The binder covered a mostly helical surface on a putative pterin-4-alpha-carbinolamine dehydratase from Pseudomonadota, where hydrophobic and aromatic side chains lay among glutamates, lysines and glutamines. All structures and binding outcomes described here were computed, and none was measured.

Target sequence: MIVDGLNIENEIPLWVLEGKTIQREFVFKNFKQAFEFMTLCAGYAEEIDHHPDWSNSWNKVSVSLSTHSAGALTKLDIQLAKAMDAFASQVSPN

The starting binder was a 121-residue nanobody: QVQLVESGGGLVQPGGSLRLSCAASGFTYDYHIETWVRQAPGKGPEWIATIFPSGRTYYADSTKGRFTISRDNAKNTLYLQMTSLKPEDTALYYCARLDLDPESYSSRLYRGPGTQVTVSS

In silico complex, binder last:
Amino acid sequence: MIVDGLNIENEIPLWVLEGKTIQREFVFKNFKQAFEFMTLCAGYAEEIDHHPDWSNSWNKVSVSLSTHSAGALTKLDIQLAKAMDAFASQVSPN
Amino acid sequence: QVQLVESGGGLVQPGGSLRLSCAASGFTYDYHIETWVRQAPGKGPEWIATIFPSGRTYYADSTKGRFTISRDNAKNTLYLQMTSLKPEDTALYYCARLDLDPESYSSRLYRGPGTQVTVSS
């Protein structure tokens, strides 16, 4: 699927497209890593004024991204997804 | 391409201070998020601190109050001021940088080779 000229499958291959949302579950070693991940993501979400629809249960963080005002995915969803992938890599080995 | 080179590590006594630097060269993007990570022998990486372009900072609990992250944009250099150092702070410290290009949606995660900090009597 192409969003604003980008192939989602190439740009964010670990995310699953479900209708007008992209989704990924992050699994960490423990709650500390999950919380550190969410802290970094929250900081970035505030920087770009684009926030995830997400939940946390112990070591898991379930994320759903969409742009409600557009009723579709936008470049902000892709940017946030890429940042989340990078933050997960920073707080968790491999 | 961005290259990151850390410096300022070394041997220091418990209670001592060090200032680590991470110099970046070869910019491609204006927006970047910068992070310090450390890795002790035989352990996984441990996030220390992050600074966002707005100047907003976040710290891990283990180093909160002892370490300060800062950035000099004119020198394109990231710093970590460490005080009250303990033997458990002994690790390879490296910087990481996430560059984001809002026009192309490109993102790049860069990491330096690290600088060794050893806290010992």

At the outset, the binder's CDR1 lay against target Y44, F87 and Q90, and CDR2 covered the helix from target T39 to E47. CDR3 reached along target K75 to A86, while framework W47 rested on target E36, L40 and V91.

The first step, S to T at position 104 in CDR3, likely favored complex formation. Serine had made no stable contact, whereas threonine formed a backbone hydrogen bond to target K82, so its branched side chain may have steadied the loop. Among other shifts, binder E46 gained a salt bridge with target K32, and binder L109 met target Q90. This became the working design.

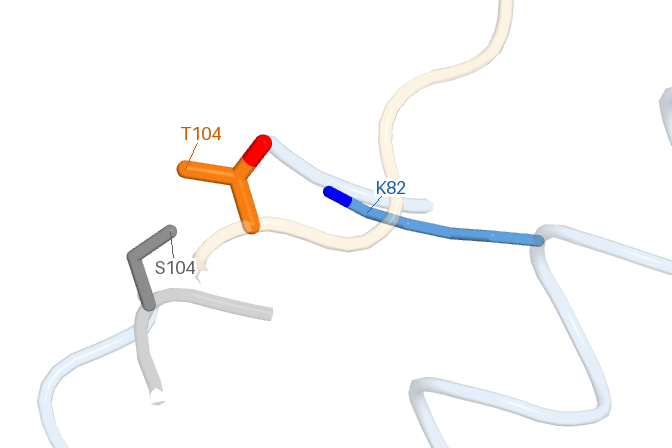
S to T at position 104 is shown near target K82, with the old side chain gray, the new one orange and the target's residues blue. The close-ups each come from a single predicted structure, whose polar contacts are dashed; the text follows the consensus of the predictions, so the two can differ.

Next came L to T at position 98 in CDR3, which was predicted to hurt binding severely. Leucine had rested against target A86 and F87, and the variant could not be placed reliably. A shorter, more polar side chain probably covered this hydrophobic patch poorly.

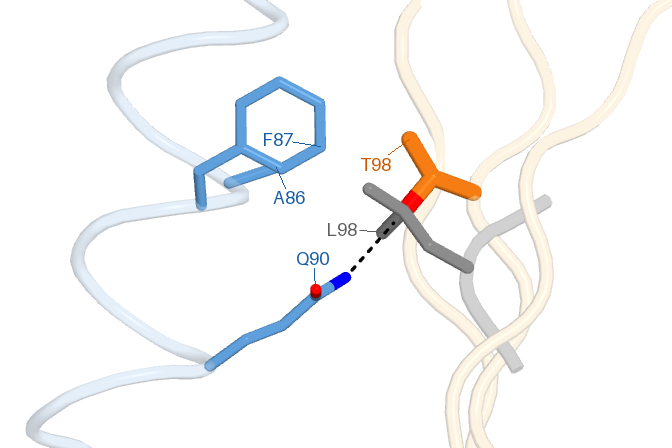
L to T at position 98 is shown with target A86, F87 and Q90.

The variant with F to V at position 52 and S to G at position 106 behaved as a badly compromised binder in the model. In CDR2, F52 had spanned target G43, Y44 and E47, while S106 in CDR3 only grazed target K82. No convincing complex emerged. The lost ring was a plausible cause, but the replacements were not tested separately.

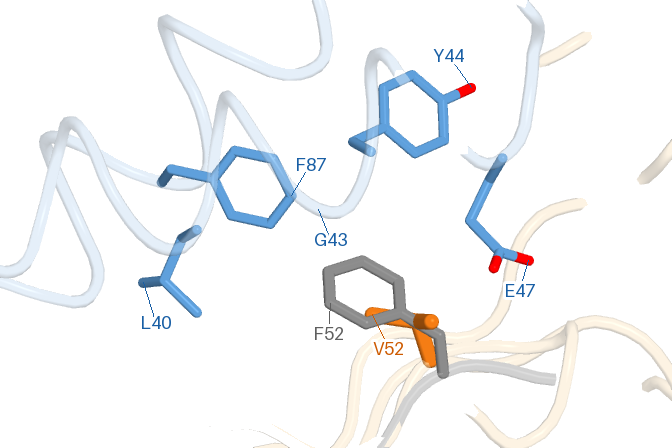
F to V at position 52 is overlaid on the earlier pose, with target L40, G43, Y44, E47 and F87.

Y to N at position 58 in CDR2 likely disfavored complex formation strongly, leaving no dependable binding mode. Tyrosine had lain over target T39 and G43. Glycine exposes a flat stretch of helix that a ring can cover, and asparagine was probably too small and polar to do so.

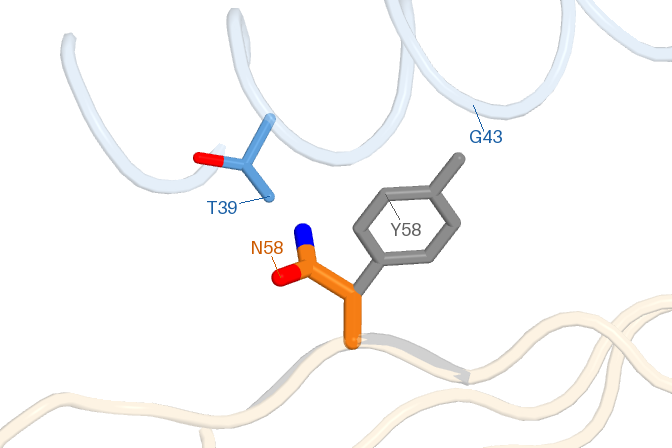
Y to N at position 58 is overlaid on the earlier pose, with target T39 and G43.

The following step paired Y to F at position 31 with T to N at position 104. Predicted binding suffered greatly, and the binder's placement became uncertain. In CDR1, Y31 had touched target Y44 and hydrogen-bonded to target E47, a bond that phenylalanine's side chain cannot make. Asparagine may also have disturbed the loop beside target K82, so neither replacement could be blamed alone.

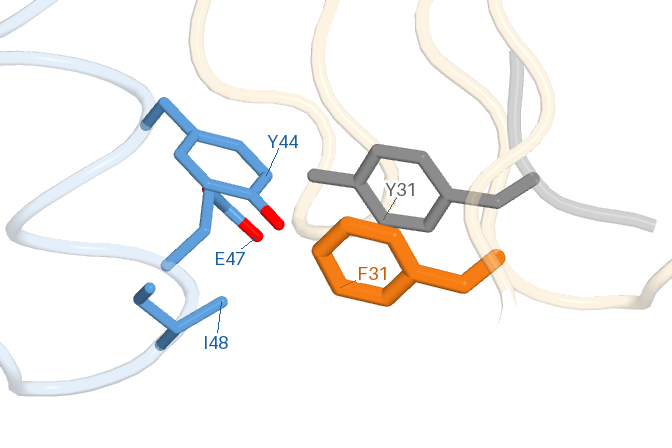
Y to F at position 31 is shown with target Y44, E47 and I48.

With S to E at position 106, the nanobody was modelled as a much poorer binder. Serine had only brushed target K82, and glutamate brushed both it and target E11 without forming a salt bridge. Binder S54 also lost a backbone hydrogen bond to target E47. Repulsion from target E11 was possible, but such faint contacts did not explain so large a loss.

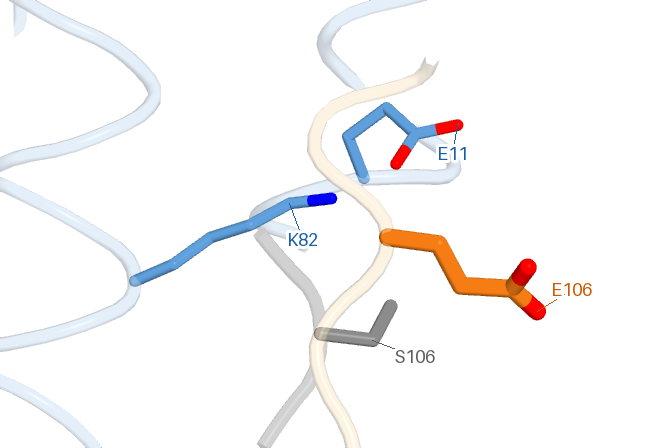
S to E at position 106 is shown with target E11 and K82.

Y to N at position 105 in CDR3 likely made complex formation far less favorable. In the working design, tyrosine had leaned on target Q79, and with asparagine no reliable arrangement was found. The loop seemed to need a larger, less polar side chain here.

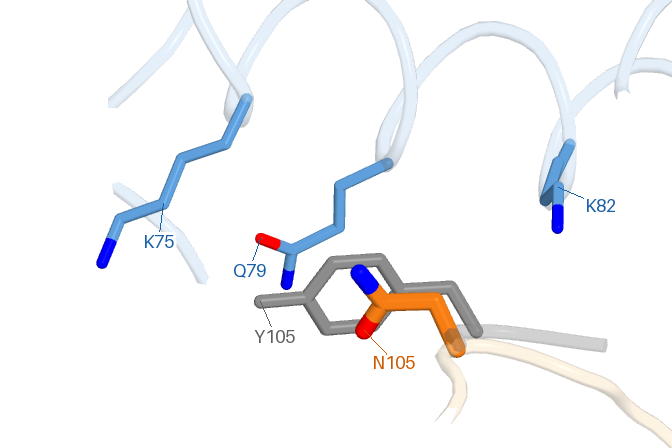
Y to N at position 105 is overlaid on the earlier pose, with target K75, Q79 and K82.

Then came Y to T at position 58, which was expected to weaken binding sharply. The ring over target T39 and G43 was gone, and the complex was poorly defined. Threonine, like asparagine, apparently offered too little surface.

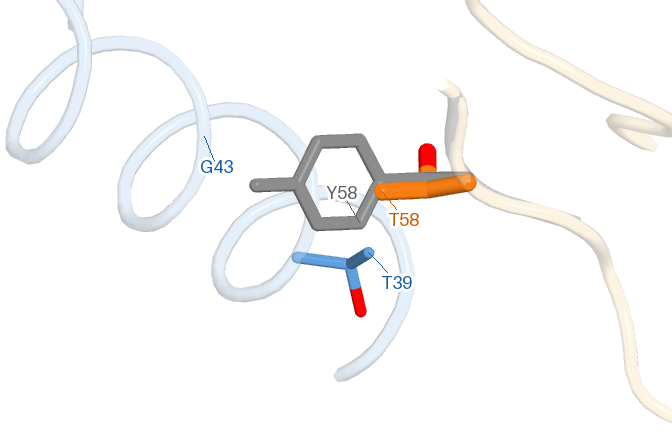
Y to T at position 58 is overlaid on the earlier pose, with target T39 and G43.

The variant with Y to N at position 31 behaved as a compromised binder in the prediction. Asparagine held no lasting contact where tyrosine had engaged target Y44 and E47. Although it can donate hydrogen bonds, it was probably too short to reach.

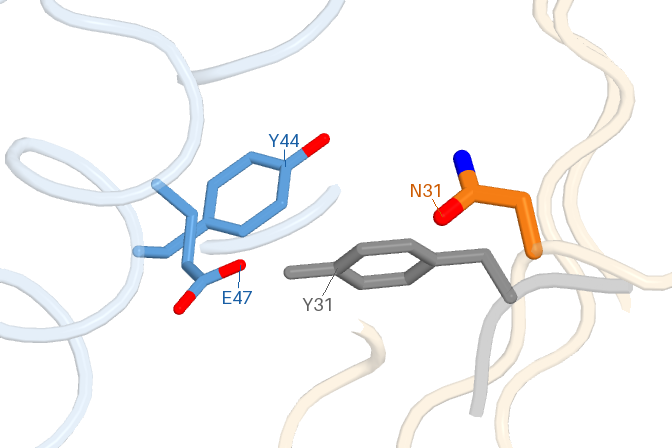
Y to N at position 31 is shown with target Y44 and E47.

Y to M at position 105 likely disfavored complex formation. Methionine kept the contact with target Q79, added target L6, K75 and I78, and made a backbone hydrogen bond to target K82 while binder T104 lost its own. Its hydrophobic length may explain why it fared better than asparagine, but the contacts did not show why it trailed tyrosine.

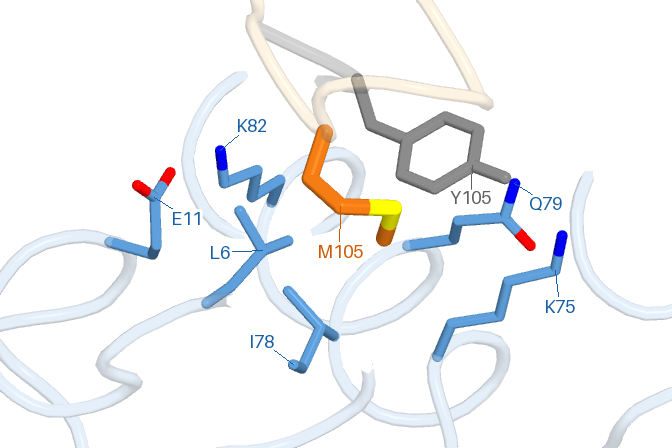
Y to M at position 105 is shown with target L6, E11, K75, I78, Q79 and K82.

The next replacement was R to Y at position 56 in CDR2, and it greatly harmed predicted binding. Arginine had formed a salt bridge with target E47, and the variant had no trustworthy placement. A neutral ring presumably could not stand in for the positive charge.

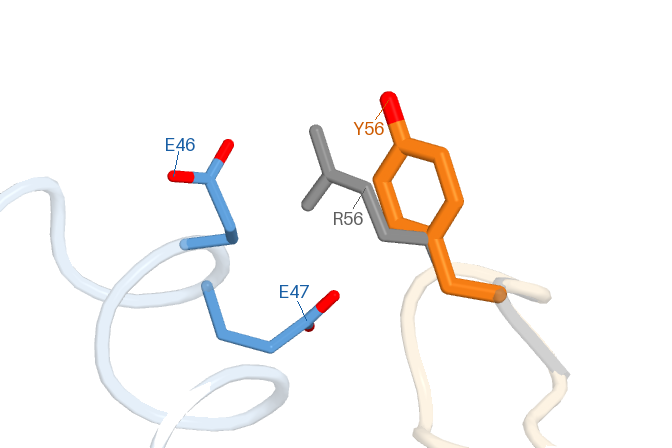
R to Y at position 56 is overlaid on the earlier pose, with target E46 and E47.

With T to Q at position 104, the design was computed to be a severely weakened binder, without a clear bound arrangement. Threonine had bonded to target K82 through its backbone, which glutamine could also do in principle, suggesting an effect on loop shape.

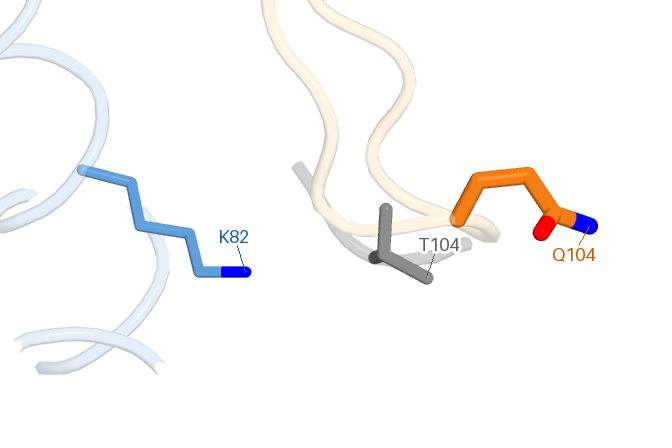
T to Q at position 104 is overlaid on the earlier pose, with target K82.

L to E at position 109 in CDR3 likely favored complex formation. Leucine had touched target Q90, whereas glutamate lay against target A86. Binder Y105 regained its contact with target L6 and its backbone hydrogen bond to target K82, though some contacts elsewhere lapsed. Glutamate formed no salt bridge with the target, so the benefit may have come from reseating the loop. It joined T104 in the working design.

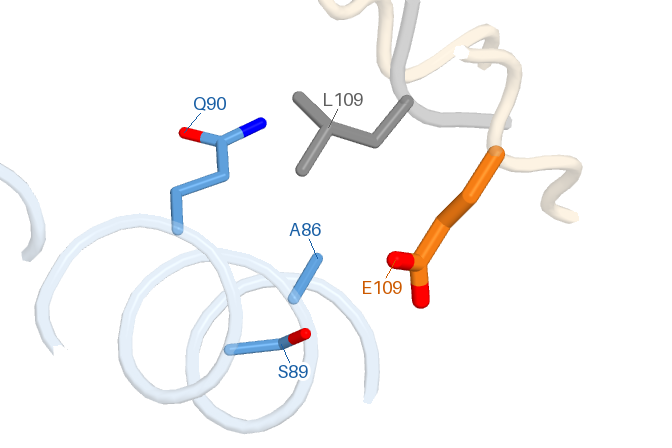
L to E at position 109 is shown with target A86, S89 and Q90.

Another step combined E to L at position 34 with S to A at position 107. Together they helped predicted binding, and both were carried forward. Position 34 in CDR1 had no persistent target contact in either form, and position 107 in CDR3 stayed against target K82. The contacts neither explained the gain nor showed which replacement supplied it.

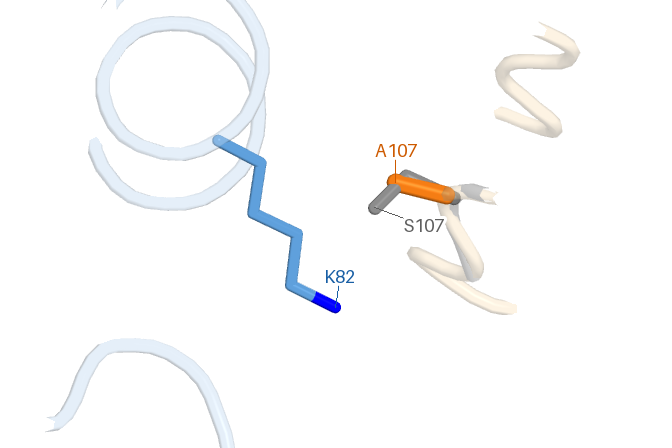
S to A at position 107 is shown with target K82.

The variant with Y to F at position 58 was modelled as roughly equivalent to the working design, which kept its tyrosine. Phenylalanine covered the same target residues, T39 and G43, suggesting that the ring mattered and the hydroxyl added little.

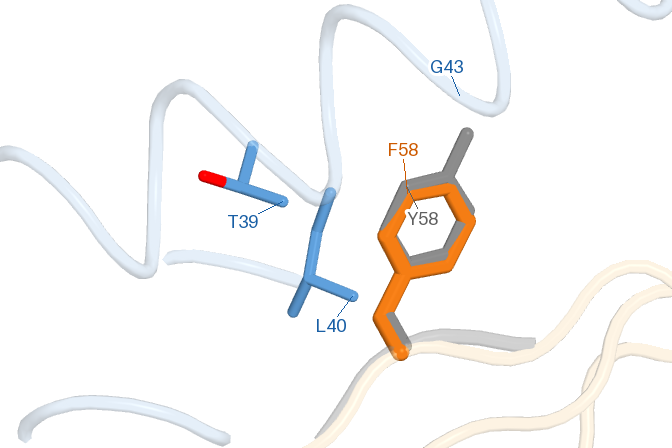
Y to F at position 58 is shown with target T39, L40 and G43.

F to Y at position 52 likely disfavored complex formation. Tyrosine stayed on target G43, Y44 and E47 and gained a hydrogen bond to the backbone of target L40, but gave up phenylalanine's packing against target L40 and F87. Hydrogen bonds from binder T35 to target Q90 and from binder R56 to target G43 also disappeared. Fitting a hydroxyl into this hydrophobic spot apparently cost more than the new bond returned.

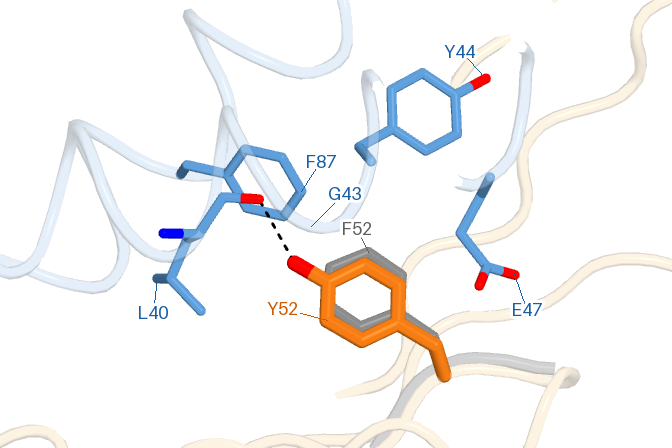
F to Y at position 52 is shown with target L40, G43, Y44, E47 and F87.

Then came Y to D at position 31 together with Y to D at position 58, which hurt predicted binding. Binder D31 lost hold of target Y44 and E47, while binder D58 kept target T39 but not G43. The salt bridge from binder R56 to target E47 broke too. Lost rings and added negative charge near an acidic helix were both plausible causes, with neither replacement isolated.

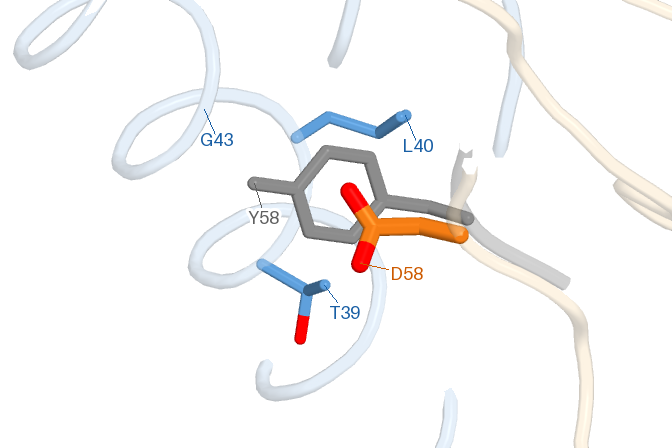
Y to D at position 58 is shown with target T39, L40 and G43.

The best design overall carried L34, T104, A107 and E109. It was predicted to bind far better than the start, with moderate confidence in the modelled interface.

Final sequence: QVQLVESGGGLVQPGGSLRLSCAASGFTYDYHILTWVRQAPGKGPEWIATIFPSGRTYYADSTKGRFTISRDNAKNTLYLQMTSLKPEDTALYYCARLDLDPETYSAREYRGPGTQVTVSS

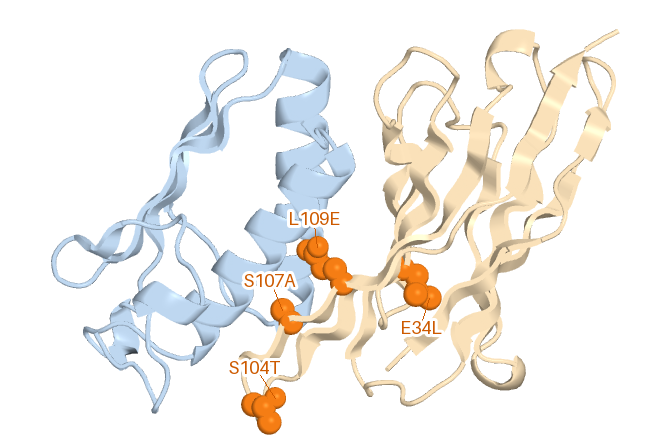
The whole final complex is shown with the target pale blue, the binder pale orange and side chains that differ from the start as orange spheres.

On this target, the predictions favored aromatic cover of the helix from target T39 to E47. That meant phenylalanine at binder position 52, tyrosine or phenylalanine at 58, and tyrosine at 31, with arginine at 56 pairing with target E47. In CDR3 they favored leucine at 98 against target A83 and A86, tyrosine at 105 near target L6 and I78, and threonine at 104. Glutamate at 109 helped, as did L34 and A107 as a pair. They argued against small polar side chains at binder positions 31, 58, 98 and 105, a hydroxyl on the ring at 52, tyrosine at 56, glutamine at 104, methionine at 105 and glutamate at 106.